The target was a YdhG-like domain-containing protein from Hyphomicrobiales, with this sequence: MKSPPISAEVAAVFRNYPPSIRTCLIEVRQLIFSVAASTEEIGPLSETLKWGEPAYLTEVSKSGSTIRLGRISGQPNLCAIYFNCKTTLLDSFRAQFADVLTLSGDRAIILDPDRALPRAPLQICLLMALTYHRAKQLAIKKRARQRNAR

The starting design was a 72-residue minibinder: QLRFYSPEQFLRLFSIYFRARYGGDAEELRRLAAPEILEAYERSRFKSDDEMFALIARQAEKVRRRLEARAQ

In silico complex, binder last:
């Protein structure tokens, strides 16, 4: 499945990455759009810059939390997928994927652009981010329904 | 060259996907649907992570519908 063209402002940021990092983060971008395309609840994504980094938002559906792509300060040969640190996403990623992903703090999956991406674990992590708020609302509704189903 | 996950790894990925998209409890999903999920894995000839993810998405919708029907 094909990703949409990169917007001009975001494309400039990708062009300025070292080639291996650019290739890696473009592959992650492909995964982000592929997950959204296969999951109707996510709807269209907004692609923009946050703190100068490519960012992916569910502004129409409001289904998920923001995903950002970028480099790592002090580690010029690595890159990362960044998530909102106020979510429980990294706790969930760590619980499920610590054996296959390198996770940092409460906000980052660390990527080595010289290694093949673990695409299926990443697709699941991206799905969890892109459905984060919707999943919370479904849980709240189920608990309310269970209380009222007497 | 193909990369394959074990049946248990597939079931784990499926359960995480299902919970993220449809909610619910991973333990309950495994109890109610693990044979069906593993059968879909065994019948499949996926050759990439992308094909595996697509299989998970299709089978999760089928399982969700069956579980909703049984809860009626």
């Amino acid at each position: 499945m094909k990703s949409p063209p990169i917007s001009a402002e975001v494309a400039a940021v990708f062009r300025n990455y070292p080639p291996s990092i650019r290739t890696c983060l473009i592959e992650v971008r492909q995964l982000i759009f592929s997950v959204a395309a296969s999951t109707e609840e996510i709807g269209p994504l907004s692609e923009t810059l946050k703190w100068g980094e490519p960012a992916y938002l569910t502004e129409v559906s409001k289904s998920g939390s923001t995903i950002r792509l970028g480099r790592i300060s002090g580690q010029p040969n690595l890159c990362a997928i960044y998530f909102n640190c106020k979510t429980t996403l990294l706790d969930s990623f760590r619980a499920q994927f610590a054996d296959v992903l390198t996770l940092s703090g409460d906000r980052a999956i660390i990527l080595d652009p010289d290694r093949a991406l673990p695409r299926a674990p990443l697709q699941i992590c991206l799905l969890m981010a892109l459905t984060y708020h919707r999943a919370k609302q479904l849980a709240i509704k189920k608990r309310a329904r269970q209380r009222n189903a007497r | 060259q193909l990369r394959f996950y074990s049946p248990e790894q597939f079931l784990r990925l499926f359960s995480i996907y299902f919970r993220a998209r449809y909610g619910g409890d991973a333990e309950e999903l495994r109890r109610l649907a693990a044979p069906e999920i593993l059968e879909a894995y065994e019948r499949s000839r996926f050759k990439s992570d992308d094909e595996m993810f697509a299989l998970i998405a299709r089978q999760a919708e089928k399982v969700r519908r069956r579980l909703e029907a049984r809860a009626q």

The site on the target was largely helical, with a hydrophobic patch formed by Phe97, Ile124, Leu127 and Met128. The binder's first helix covered it with Leu13, Ile16, Tyr17 and Ala20, flanked by salt bridges from binder Arg12 to target Asp99 and from binder Arg21 to target Glu41. From the binder's third helix, Asp49, Asp50 and Phe53 met the target around Arg119, Ala120 and Gln123. All the structures here were generated by computer, and the effects on binding were predicted from them, not measured.

The first step, p.Phe53Trp, was predicted to bind worse than the starting design. The phenylalanine had rested against target Val35, Gln123 and Ile124. Tryptophan lay against target Ser38 and Leu127 instead, the binder shifted, and its Leu13 lost touch with target Phe97. The larger ring probably could not fit without displacing its surroundings.

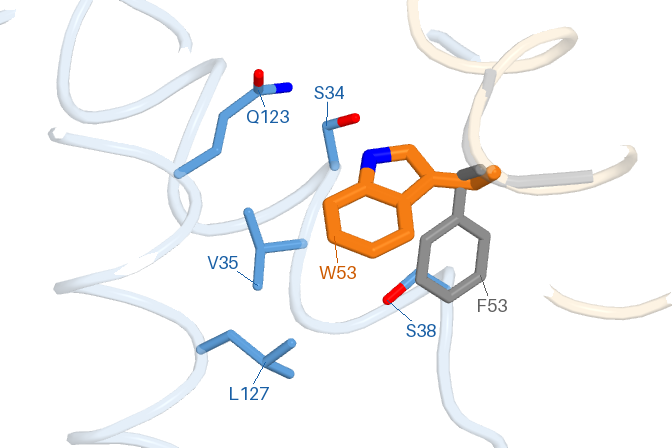
Here is p.Phe53Trp, with the old binder laid onto the new pose, the old side chain gray, the new one orange, and target residues including Val35, Ser38 and Leu127 blue. The close-ups each come from a single predicted structure, whose polar contacts are dashed; a bond that most other predictions lack is treated as absent in the text.

With p.Arg21Lys, predicted affinity was lower than at the start. Lysine kept the backbone hydrogen bond to target Arg134, but lost the salt bridge to target Glu41 and the packing against Thr39. Since the charge was unchanged, arginine's longer reach and broad guanidinium group seemed to matter.

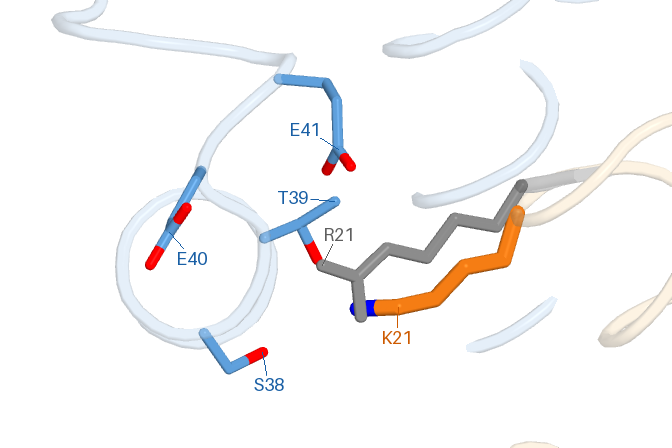
The substitution p.Arg21Lys is shown beside target Thr39, Glu40 and Glu41.

Next, p.Phe53Lys scored far below the starting design. The binder could no longer be placed reliably on the target, so there were no new contacts to inspect. A plausible cause was the cost of putting a charge where the ring had met the target's nonpolar Val35 and Ile124.

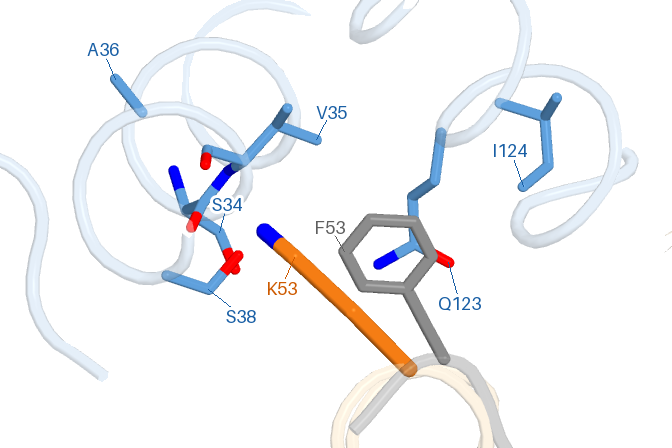
The p.Phe53Lys variant is laid onto the earlier pose, near target Val35, Gln123 and Ile124.

One step combined p.Tyr5Phe, p.Leu13Ile, p.Arg21Trp and p.Phe53Leu, and was predicted to bind far worse than the start. No dependable pose emerged. The set removed a hydroxyl from the binder's opening loop, reshaped the side chains facing target Phe97 and Ile124, and took away the partner of target Glu41. The loss could not be assigned to any one change.

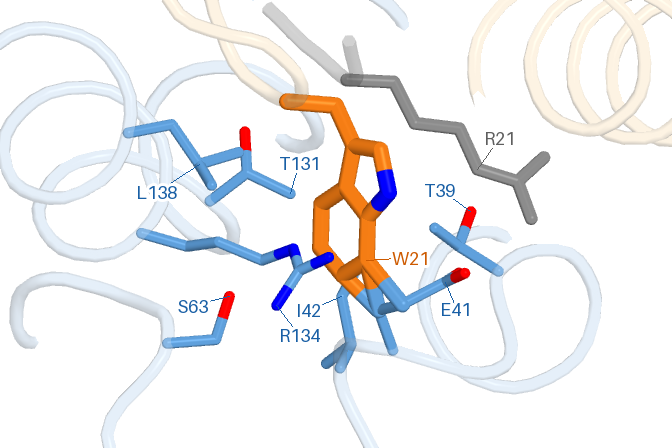
From this set, p.Arg21Trp appears with target Thr39, Glu41 and Arg134.

On its own, p.Tyr5Leu was predicted to destabilize the starting complex greatly. Tyr5, in the binder's opening loop, had only grazed target Ala120 and Pro121, yet with leucine the binding arrangement became uncertain. The ring may have helped organize the loop, but such light contacts did not explain so large an effect.

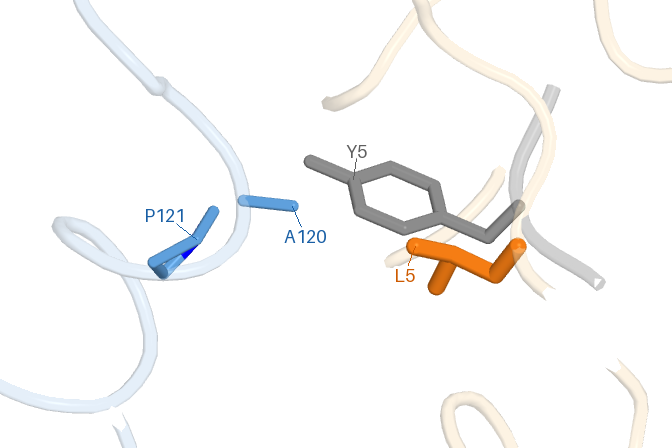
Target Ala120 and Pro121 are drawn next to p.Tyr5Leu.

The substitution p.Gly23Ile scored far below the start. This glycine sat in the loop after the binder's first helix, just brushing target Lys142, and the variant had no trustworthy placement. Glycine allows backbone angles that a branched residue resists, so isoleucine may have strained the turn.

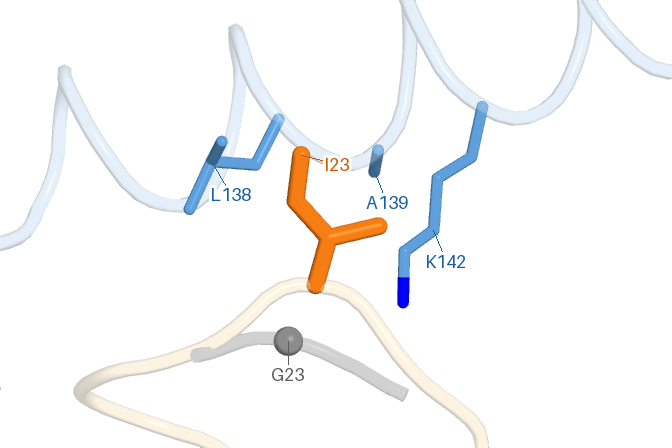
The p.Gly23Ile variant is overlaid on the earlier pose, by target Leu138, Ala139 and Lys142.

For p.Arg21His, predicted affinity was far lower than for the starting design, and the pose was left in doubt. Histidine is shorter than arginine and mostly neutral, making it a poor partner for target Glu41. Together with the lysine result, this suggested that the position needed both length and charge.

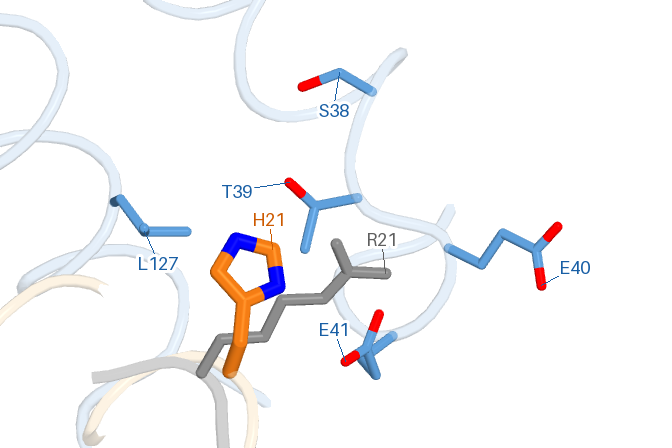
This view shows p.Arg21His with target Thr39, Glu41 and Leu127.

Then came p.Lys47Leu, which was predicted to bind better and became the best design so far. Neither residue at this binder loop position made steady contact with the target. Elsewhere, binder Arg21 gained packing against target Leu127, while binder Ala20 lost target Met128 and binder Asp50 lost its hydrogen bond to target Gln123. The benefit was presumably indirect, as this mixed exchange did not account for it.

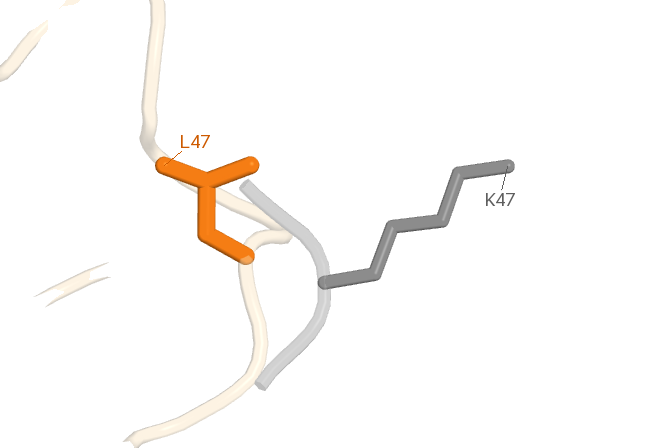
The substitution p.Lys47Leu is shown with no target residue near enough to draw.

On that background, p.Arg3Gln scored below the best design so far. Arg3, in the binder's opening loop, had lightly touched target Ala116, Leu117 and Pro118. Glutamine made no lasting contact, and binder Arg21 lost its new packing on target Leu127. A long, positive side chain may have helped settle this end of the binder.

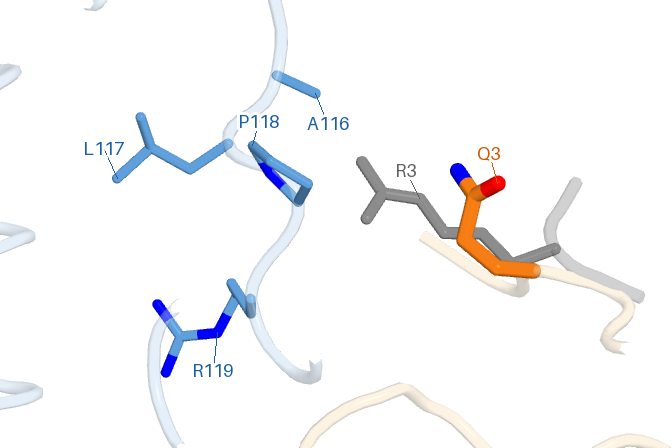
Here p.Arg3Gln is seen alongside target Ala116 through Arg119.

The next step, p.Phe53Val, was predicted to stabilize the complex and was carried forward with Leu47. Valine gave up target Val35 and Ile124, kept Gln123 and picked up Ala120, while binder Asp50 recovered its hydrogen bond to target Gln123. Given the tryptophan and lysine results, a compact nonpolar residue seemed to let the third helix sit more comfortably.

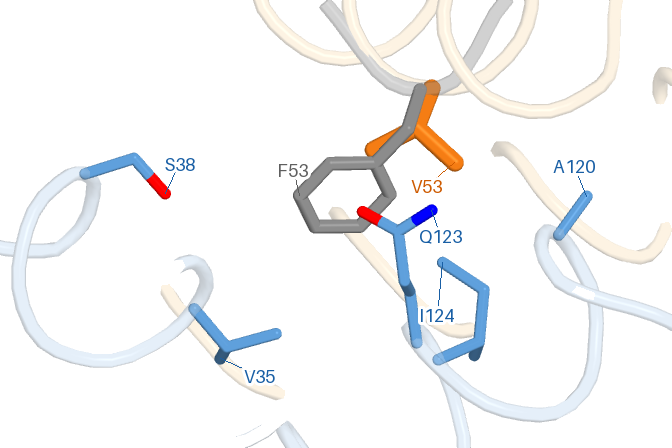
The substitution p.Phe53Val is drawn among target Val35, Ala120, Gln123 and Ile124.

With p.Leu13Phe, predicted affinity was higher than for the best design so far, and the substitution was kept. Leucine, on the binder's first helix, had packed against target Phe97. Phenylalanine held that contact and also reached target Pro121. Aromatic rings pack well against both other rings and proline, so it probably filled this part of the patch more fully.

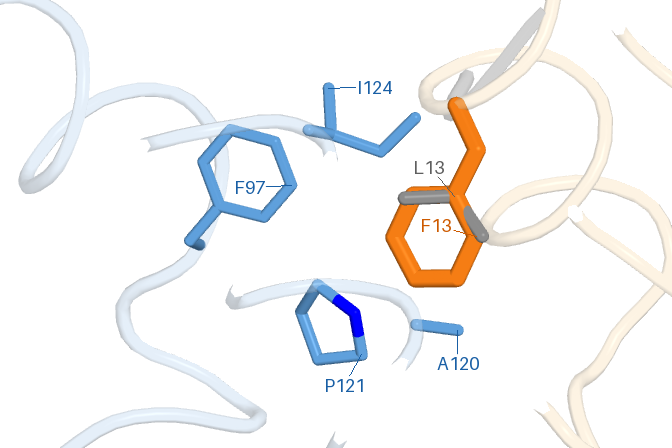
Target Phe97, Pro121 and Ile124 are shown around p.Leu13Phe.

Back on the third helix, p.Val53Lys was predicted to bind far worse than the best design so far. The binder adopted a different pose. In place of valine's packing on target Ala120 and Gln123, lysine lay against target Ser38 and hydrogen-bonded to the backbone of Ala37. Lysine had now fared badly here in two backgrounds, supporting a preference for a nonpolar side chain.

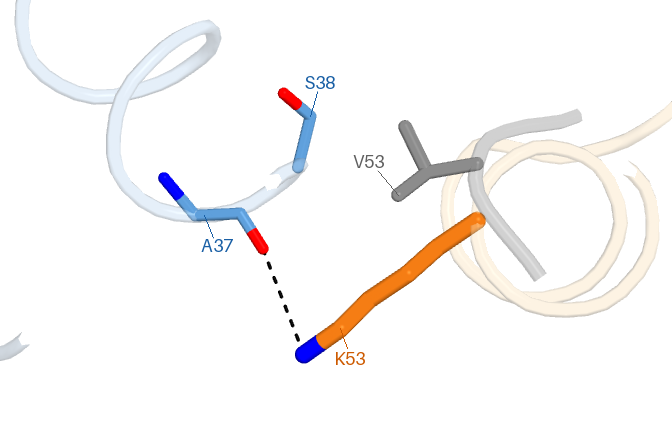
With the old binder laid onto the new pose, p.Val53Lys appears by target Ala37 and Ser38.

Another step combined p.Ser15Ile, p.Ile16Ala, p.Phe18Tyr and p.Ala69Arg. It scored above the best design so far, and all four were kept. Binder positions 15 and 18 in the first helix and 69 in the third had no steady target contact before or after. Binder Ile16 had touched target Gln96, Phe97, Ile124 and Met128, whereas alanine touched only Phe97. Meanwhile, binder Tyr5 and Phe13 gained target Val100 and binder Ala20 regained target Met128, although binder Tyr17 lost target Ile124. The smaller residue may have let the helix settle differently, but no substitution was tested alone.

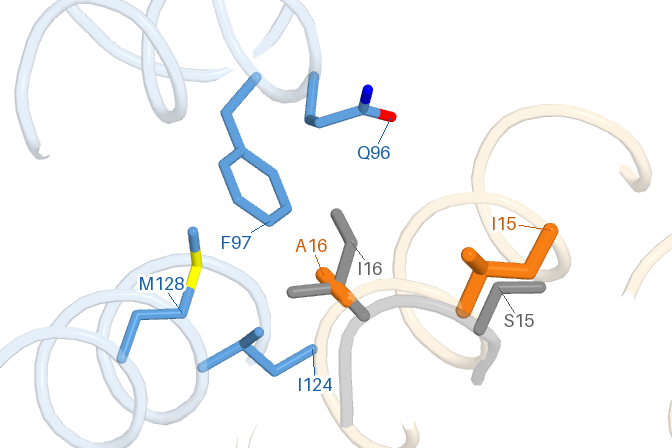
The substitutions p.Ile16Ala and p.Ser15Ile are shown with target Gln96, Phe97, Ile124 and Met128.

After p.Arg3Lys, predicted affinity was about the same, and arginine stayed. By now, binder Arg3 hydrogen-bonded to the backbone of target Ala116 and Leu117 and leaned on Pro118. Lysine held none of these contacts, and binder Ala16 lost target Phe97, at little apparent cost. Set beside the earlier glutamine result, this hinted that positive charge mattered more than those particular bonds.

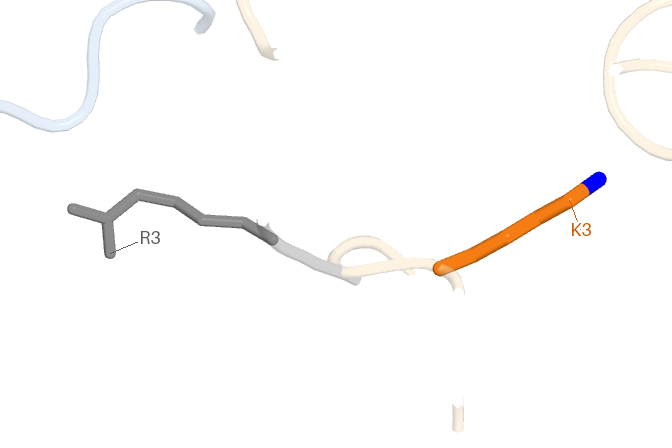
For p.Arg3Lys, the old binder is laid onto the new pose, with no target residue close enough to draw.

The substitution p.Ala20Glu was predicted to destabilize the complex severely. Alanine, on the binder's first helix, had nestled against target Leu127 and Met128, with a backbone hydrogen bond to Thr131. With glutamate, no convincing pose was found. Burying a carboxylate against those nonpolar side chains would probably have meant shedding water with little in return.

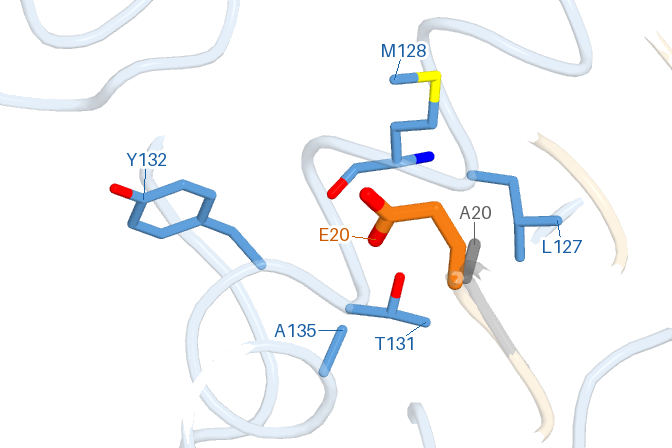
The p.Ala20Glu variant is placed on the earlier pose, beside target Leu127, Met128 and Thr131.

In the binder's second helix, p.Glu39Ala scored about level with the best design so far and was not kept. Neither glutamate nor alanine engaged the target steadily, consistent with a position outside the interface.

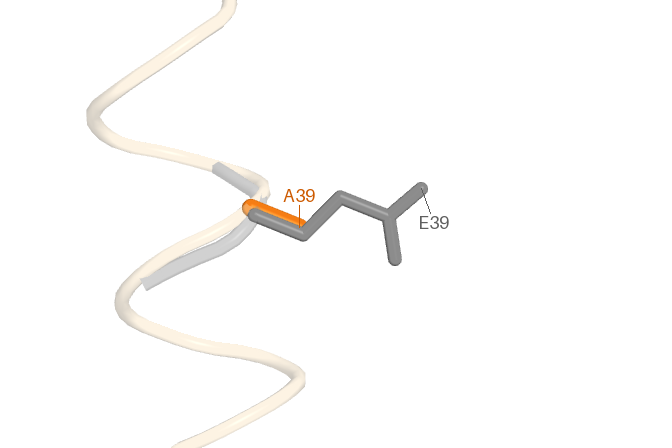
This close-up shows p.Glu39Ala, with no target residue within drawing range.

With p.Phe13Met, the design was predicted to bind about equally well, and phenylalanine remained. At this stage the ring touched target Phe97, Val100, Pro121 and Ile124, and methionine traded Val100 for Ala120. Binder Tyr17 regained target Ile124, while binder Arg12 lost its hydrogen bond to target Gln96 and binder Ala16 lost target Phe97. Nonpolar reach therefore seemed more important here than aromaticity.

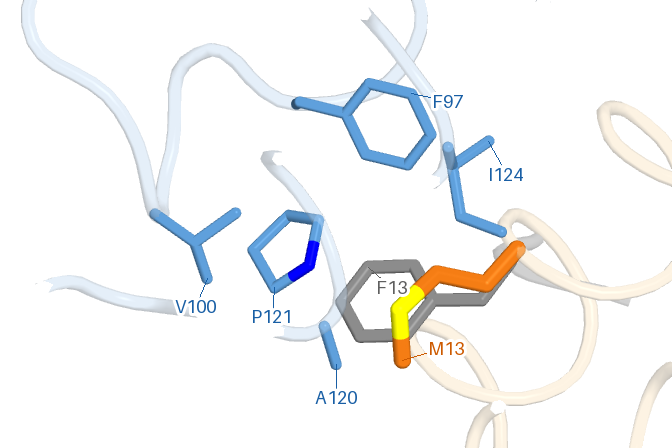
Here p.Phe13Met sits among target Phe97, Val100, Ala120, Pro121 and Ile124.

A step combining p.Gln1Lys, p.Arg3Glu, p.Ala20Leu and p.Arg21Gln scored far below the best design so far. Binder positions 1 and 3 lost contact with the target loop around Ala116. Binder Leu20 still packed against target Leu127 and Met128 but lacked the hydrogen bond to Thr131. Binder Gln21 merely skimmed target Thr39 and Leu127, without the links to Glu41 and Arg134, and binder Ala16 lost target Phe97. The result agreed with earlier replacements of binder Arg21, though the four effects could not be separated.

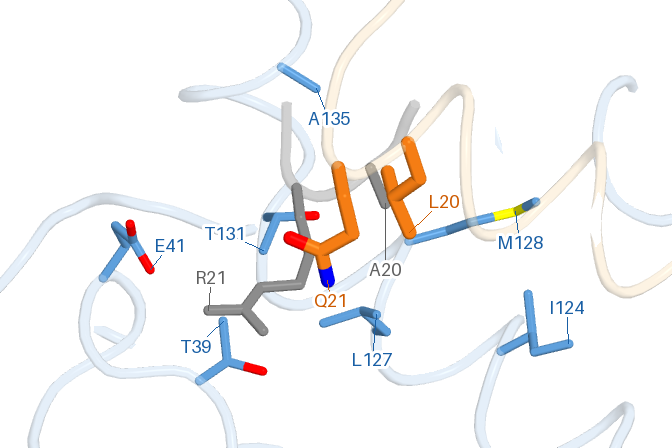
The substitutions p.Ala20Leu and p.Arg21Gln are drawn with target Thr39, Glu41, Leu127, Met128 and Thr131.

The best design overall had this sequence: QLRFYSPEQFLRFFIAYYRARYGGDAEELRRLAAPEILEAYERSRFLSDDEMVALIARQAEKVRRRLERRAQ

It carried p.Leu13Phe, p.Ser15Ile, p.Ile16Ala, p.Phe18Tyr, p.Lys47Leu, p.Phe53Val and p.Ala69Arg. It was predicted to bind far better than the starting design, and its interface was modelled with confidence.

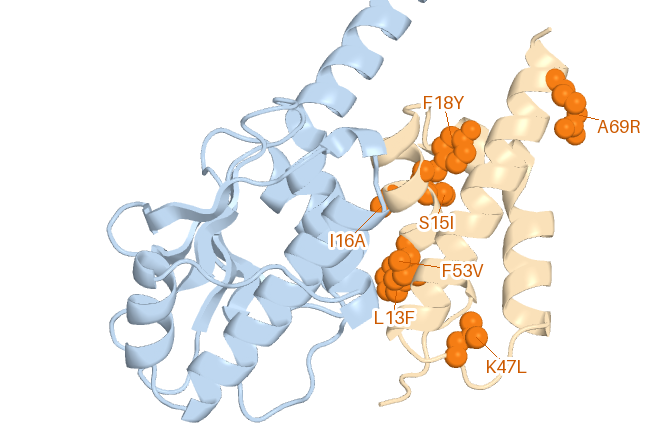
The whole final complex is shown with the target pale blue, the binder pale orange, and side chains that differ from the start as orange spheres.

So what did this target want from a binder? The predictions favored a first helix that covered the hydrophobic patch with a large nonpolar residue at position 13, either phenylalanine or methionine, and a small alanine at 20. Binder Tyr17 and Ala16 shared that face, the latter supported only as part of a group. On the third helix, they favored a compact valine at 53, against target Ala120 and Gln123.

Around that core, they favored binder Arg21 reaching target Glu41, with tyrosine at 5, glycine at 23, leucine at 47 and probably a positive residue at 3 in the binder's loops. Binder Gln9 and Arg12 paired with target Asp99, and binder Asp49 and Asp50 with the region around target Arg119, though these were never varied. The changes to avoid, by these predictions, were charge against nonpolar surface at binder positions 20 and 53, extra bulk at 53, a shorter side chain at 21, and replacing Tyr5 or Gly23 on the assumption that a light contact meant an unimportant residue.